User: What chemical problem does a binder face on the chromosomal replication initiator DnaA C-terminal domain-containing protein from a Flavobacteriaceae bacterium?

Target sequence: MTNNLYLNVGYLNDKDGKAQQEMTQKKALAITKERVKLMGYNWNELKSAKRHRHLTDMRKVVCSYLYDNRWTFPQIGKLLKMDHSSAIYHRRTFNELLQTDDQIQTLWLQFKNIQ

Starting minibinder: MRKLIALGRRYEPYFTEEERAFFRKVKAFGARHGPRSFLGERSLDRFADIVVAAFARQLAAQQ

Co-folded model of the target and the binder:
């Protein structure tokens, strides 16, 4: 549905890897902000120090999604106002919870399927 | 691992043959290593992708 089939790439795309990384990162951030808004979350609350379960679970989803889309942990930390070791912890915990926790599985599926 | 396999079973009817083959490998891994085992990051990422694709196919089929 939103499969981006347009590709005006030349044979030298790999030489502009930094530009492609920045484009992927910008797109992933825009998608993230829109999806969390559509799911009923406040972006500023996600960046806050509040520790309610529903916020910490969404932060784990967001950290994992951005990391999968070329963001580094220091960059994720700056975005979400946590240090990079906390961002690493959120990504690692997400991977464990995705395999053991029904709530995280549901949240992840909802996030991934918003258009 | 237990909940991961349950998730896969929920969407298995909507997997392609290739995705079903991968899910069989996940199930074999779980059988060999037990319910407390974990997929590594690359395998977990692949598994998550096939589940999301299957979920999308399920939604399309219900239209």
């Amino acid at each position: 549905m939103t499969n981006n089939l347009y590709l005006n790439v030349g044979y030298l795309n790999d030489k502009d890897g930094k530009a492609q990384q920045e484009m992927t990162q910008k797109k992933a951030l825009a998608i993230t902000k829109e999806r969390v808004k559509l799911m009923g979350y406040n972006w500023n609350e996600l960046k806050s120090a509040k520790r309610h379960r529903h916020l910490t679970d969404m932060r784990k989803v967001v950290c994992s999604y951005l990391y999968d889309n070329r963001w580094t942990f220091p960059q994720i930390g700056k975005l979400l106002k946590m240090d990079h070791s906390s961002a690493i912890y959120h990504r690692r915990t997400f991977n464990e919870l995705l395999q053991t926790d029904d709530q995280i599985q549901t949240l992840w599926l909802q996030f991934k399927n918003i258009q | 691992m237990r909940k991961l396999i349950a998730l896969g079973r929920r969407y298995e009817p909507y997997f392609t043959e290739e995705e079903r083959a991968f899910f069989r490998k996940v199930k074999a891994f779980g059988a060999r290593h037990g319910p407390r085992s974990f997929l590594g990051e690359r395998s977990l990422d692949r598994f998550a992708d096939i589940v999301v694709a299957a979920f999308a196919r399920q939604l399309a089929a219900q239209q």

Reply: It has to match a helical surface where greasy and polar groups sit close together. The target's hydrophobic L98, W108 and L109 lie among the amides N95, Q99, Q105 and N113, with the opposite charges of D68 and R91 nearby. All structures and outcomes here are computed predictions, not measurements.

User: So if I introduce S37A, F38R and A48F into the binder, does predicted binding go down?

Reply: No, it goes up. In helix 3, A48 only grazes the target's L98 and W108, whereas phenylalanine rests against both and reaches Q105 and L109. In the loop, F38 lies against target E96, Q99 and T100, while arginine keeps only Q99; position 37 makes no lasting contact either way. The binder shifts, bringing its V51 onto target L109 and breaking its K3 backbone hydrogen bond to target Q105. Filling the hydrophobic patch plausibly helps, but no single substitution can take the credit. This mutant becomes the working design.

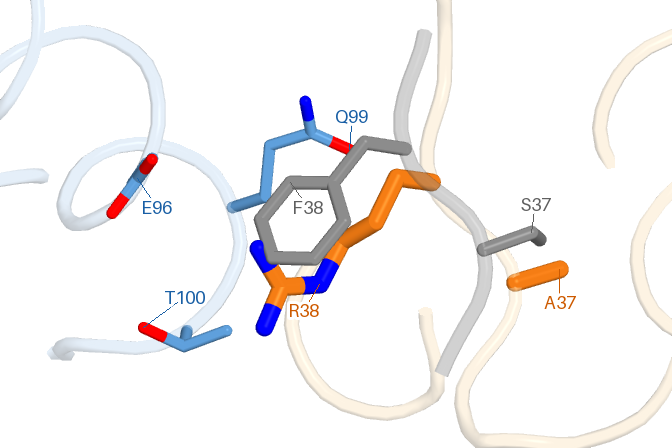
F38R and S37A near target E96, Q99 and T100, with old side chains gray, new ones orange and target residues blue. Dashes in these pictures mark polar contacts in a single prediction; a bond that most other predictions lack is treated as absent in the text.

User: How does D45R look for binding?

Reply: Promising: predicted binding improves. In the working design, this helix 3 aspartate has no stable partner. Arginine forms a salt bridge with target D68, though it also approaches the positive R91. The pose moves, and binder L7 leaves target Q105. The new charge pair seems to outweigh the repulsion, and R45 is kept.

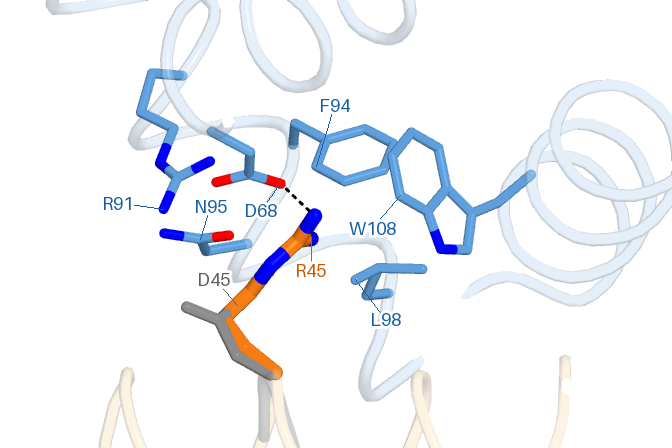
D45R with target D68, R91, F94 and N95, the old binder overlaid on the new pose.

User: Would F55E make the binder hold the target any differently from the working design?

Reply: Yes, more strongly, by prediction. On helix 3, F55 leans on target L109 and N113. Glutamate still touches L109 and can accept a hydrogen bond from the N113 amide, which probably suits that polar neighbor better. Binder R45 also gains a hydrogen bond to target N95. E55 carries forward.

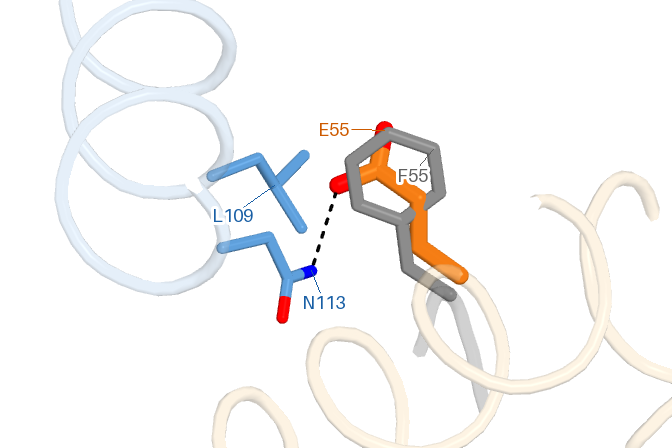
F55E beside target L109 and N113.

User: True or false: E41Y makes it a weaker binder.

Reply: True, it is predicted to be weaker. E41, on helix 3, forms a salt bridge with target R91 and a hydrogen bond with N95. Tyrosine lies against R91 and hydrogen-bonds to target D68, apparently a poor trade for the negative charge. Binder V52 also loses target L109. E41 stays.

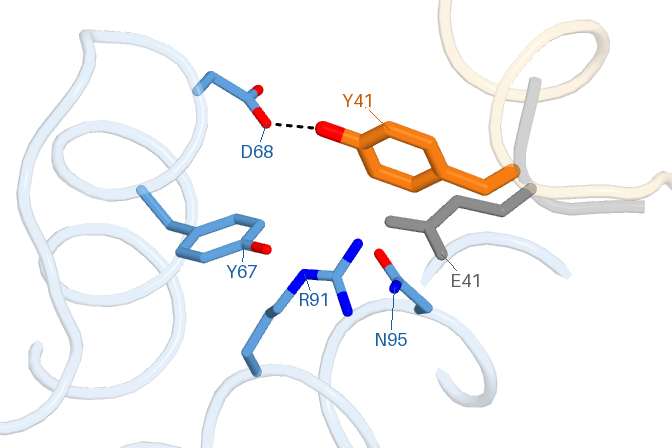
E41Y among target Y67, D68, R91 and N95.

User: If I introduce R45D, does binding go down?

Reply: Yes, modelled binding drops sharply. Arginine pairs with target D68, rests on F94 and hydrogen-bonds to N95. Aspartate gives up all of that and puts a negative charge near D68, where repulsion is likely. The binder shifts, and although its F48 gains target L109, its V52 loses a backbone hydrogen bond to target N113. R45 remains.

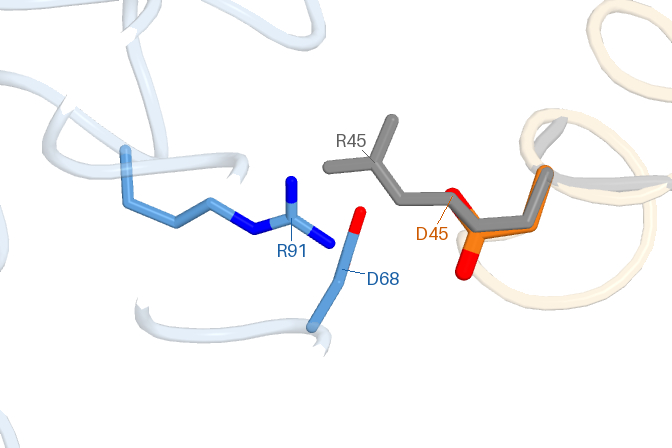
R45D with target D68 and R91, the old binder overlaid on the new pose.

User: How does L44Y look?

Reply: Very poor; predicted binding deteriorates greatly. L44, on helix 3, nestles among target N95, L98 and Q99. The tyrosine mutant cannot be placed reliably, so its contacts are unknown, but the ring may be too large for that space. Leucine is retained.

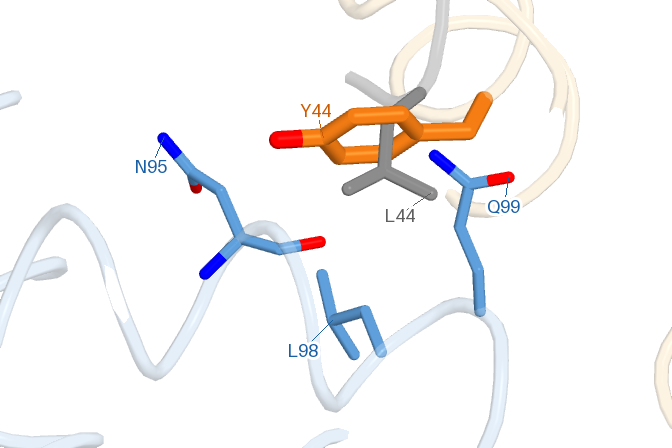
L44Y with target N95, L98 and Q99.

User: Would R46G leave it binding any differently?

Reply: No, essentially no differently in the prediction. R46, on helix 3, has no consistent target contact, and glycine only brushes the target's Y11. The pose changes, with binder F22 meeting target Y11 and binder F29 meeting target Y6 and L7, yet these additions bring no evident benefit. The substitution is not adopted.

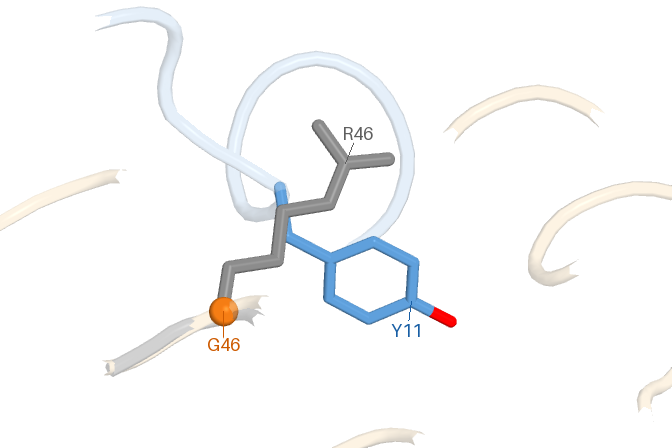
R46G near target Y11, the old binder overlaid on the new pose.

User: True or false: E55Q weakens binding.

Reply: False; computed binding barely shifts. Glutamine keeps the hydrogen bond to target N113, suggesting that this bond matters more than the charge. Binder positions 55 and 52 lose touch with target L109, and R45 loses its bond to target N95, at little apparent cost. The working design keeps E55.

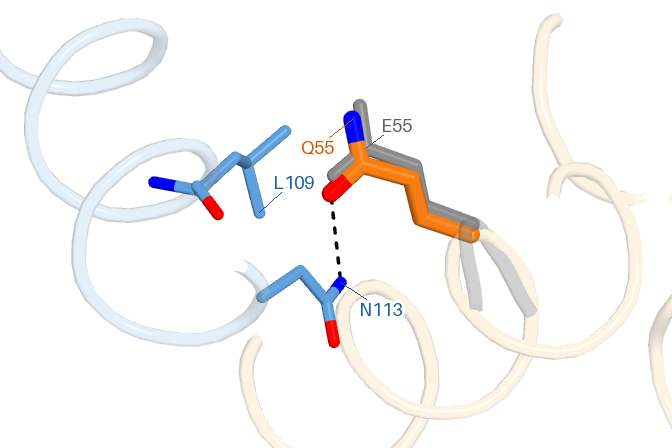
E55Q beside target L109 and N113.

User: So if I introduce R45S, does binding go down?

Reply: Yes, it is expected to drop. Serine makes no lasting contact, presumably being too short to reach target D68, F94 and N95 as arginine does. Binder V52 also slips off target L109. The loss is milder than with aspartate, which fits removing an attraction without adding a repulsion. Arginine stays.

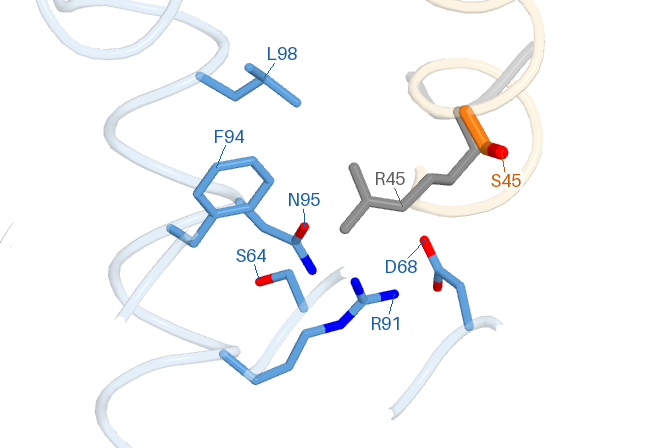
R45S with target D68, R91, F94 and N95.

User: How does L4V look for binding?

Reply: Promising: modelled binding improves. Both side chains sit against target Q99 from helix 1, so that contact doesn't explain the gain. Binder L7 does regain target Q105, perhaps because the smaller valine lets the helix settle. V4 joins the working design.

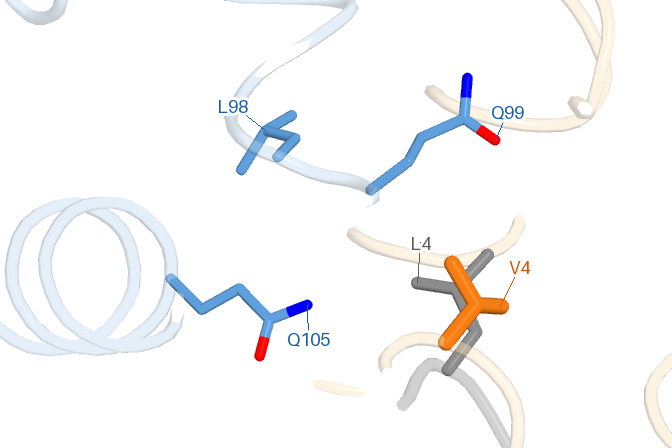
L4V near target L98, Q99 and Q105.

User: Would R45Y, F48A and E55Y together change how it binds?

Reply: Yes, it is predicted to bind far more weakly. Y45 touches target R91, F94 and N95 and hydrogen-bonds to R91 and N95, but the D68 salt bridge is gone. A48 keeps target W108 while giving up L98 and Q105. Y55 trades the hydrogen bond to target N113 for packing against L109 and N113. Elsewhere, binder E41 gains a hydrogen bond to target N95, and binder V52 loses target L109. The missing charge pair and hydrophobic bulk are plausible causes, though the effects cannot be separated. None of these substitutions is kept.

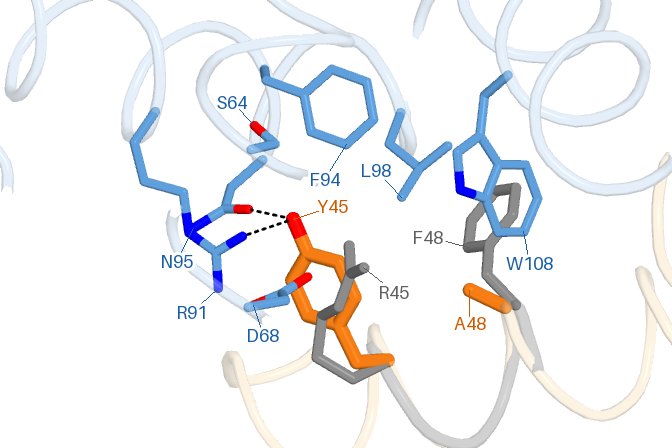
R45Y and F48A with target D68, R91, N95, L98 and W108, the old binder overlaid on the new pose.

User: True or false: L7T makes it a weaker binder.

Reply: False; predicted binding hardly moves. On helix 1, threonine replaces leucine's packing against target Q105 with a hydrogen bond, while binder F48 loses target W108. The gain and losses may roughly cancel. L7 remains.

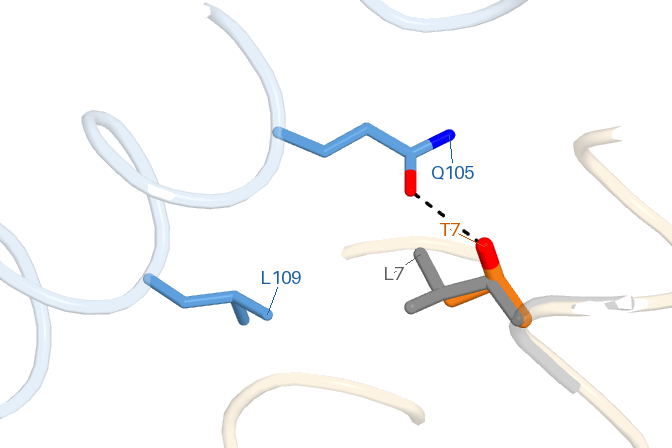
L7T beside target Q105 and L109.

User: If I introduce E41T, does binding go down?

Reply: Yes, computed binding drops. Threonine hydrogen-bonds to target N95 but forfeits the salt bridge to R91, and binder V52 again loses target L109. With tyrosine also falling short, a neutral hydrogen bond seems unable to replace the charge pair. E41 is retained.

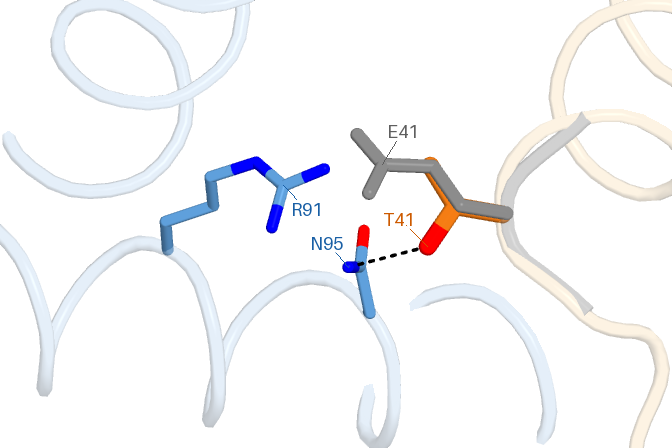
E41T with target R91 and N95, the old binder overlaid on the new pose.

User: How does L44R look?

Reply: Very poor; binding is predicted to deteriorate severely. Leucine's fit among target N95, L98 and Q99 gives way to a complex with no trustworthy arrangement. A long, charged side chain is probably hard to bury there. L44 stays.

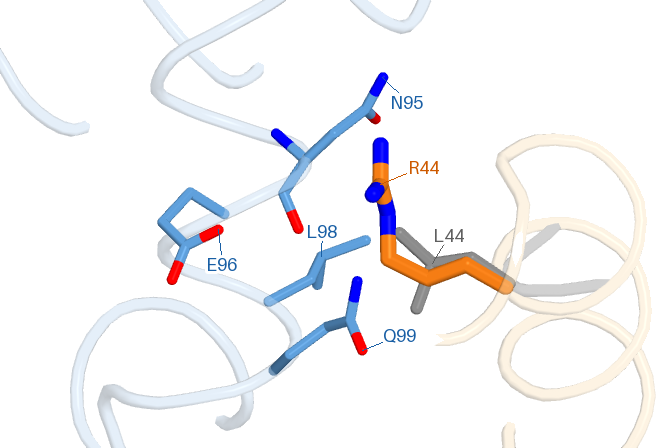
L44R with target N95, E96, L98 and Q99, the mutant overlaid on the earlier design's pose.

User: Would V4T bind any differently from the working design?

Reply: Yes, more weakly, by prediction. Valine rests against target Q99, whereas threonine only skims Q99 and Q105. The two are similar in shape, so swapping a methyl for a hydroxyl likely costs useful nonpolar contact. V4 is kept.

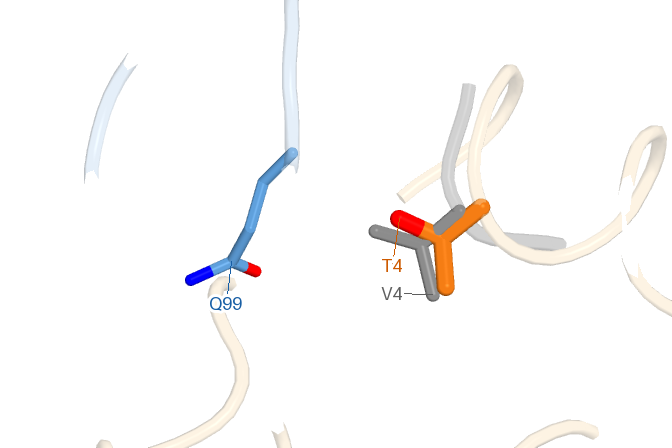
V4T beside target Q99.

User: True or false: L44W weakens binding.

Reply: True, modelled binding becomes much weaker. Leucine fits against target N95, L98 and Q99, but tryptophan yields no dependable pose. Tyrosine, arginine and tryptophan are all larger than leucine, so crowding is a reasonable shared explanation. Leucine remains.

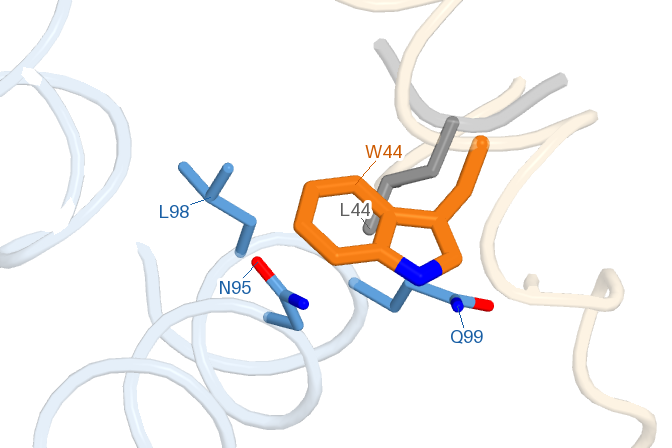
L44W with target N95, L98 and Q99.

User: Which design comes out best overall?

Reply: The one carrying L4V, S37A, F38R, D45R, A48F and F55E. It is predicted to bind far better than the starting design, with a confidently modelled interface.

Final sequence: MRKVIALGRRYEPYFTEEERAFFRKVKAFGARHGPRARLGERSLRRFFDIVVAAEARQLAAQQ

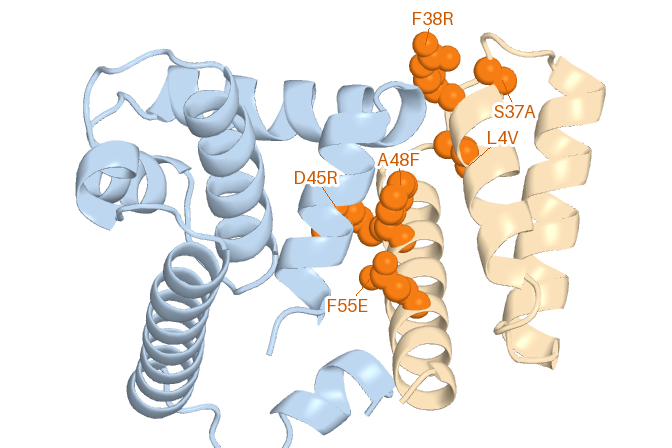
The whole final complex, with the target pale blue, the binder pale orange and side chains that differ from the start as orange spheres.

User: What does this target want from a binder?

Reply: The predictions favor a hydrophobic center on helix 3: leucine at 44 against target N95, L98 and Q99, and phenylalanine at 48 against target L98, Q105 and W108, although 48 is never changed alone. Binder V51 and V52 extend that surface over target L109.

Around it they favor matched charges, with glutamate at 41 for target R91 and arginine at 45 for target D68, plus glutamate or glutamine at 55 to hydrogen-bond with target N113. On helix 1, compact, nonpolar valine is preferred at 4, while 7 accepts leucine or threonine. The final model also pairs binder K3 with target D102 and binder R38 with target E96, though their separate worth is untested.

The predictions argue against larger side chains at 44, neutral replacements at 41 or 45, a polar threonine at 4 and, emphatically, a negative charge at 45 facing the target's D68.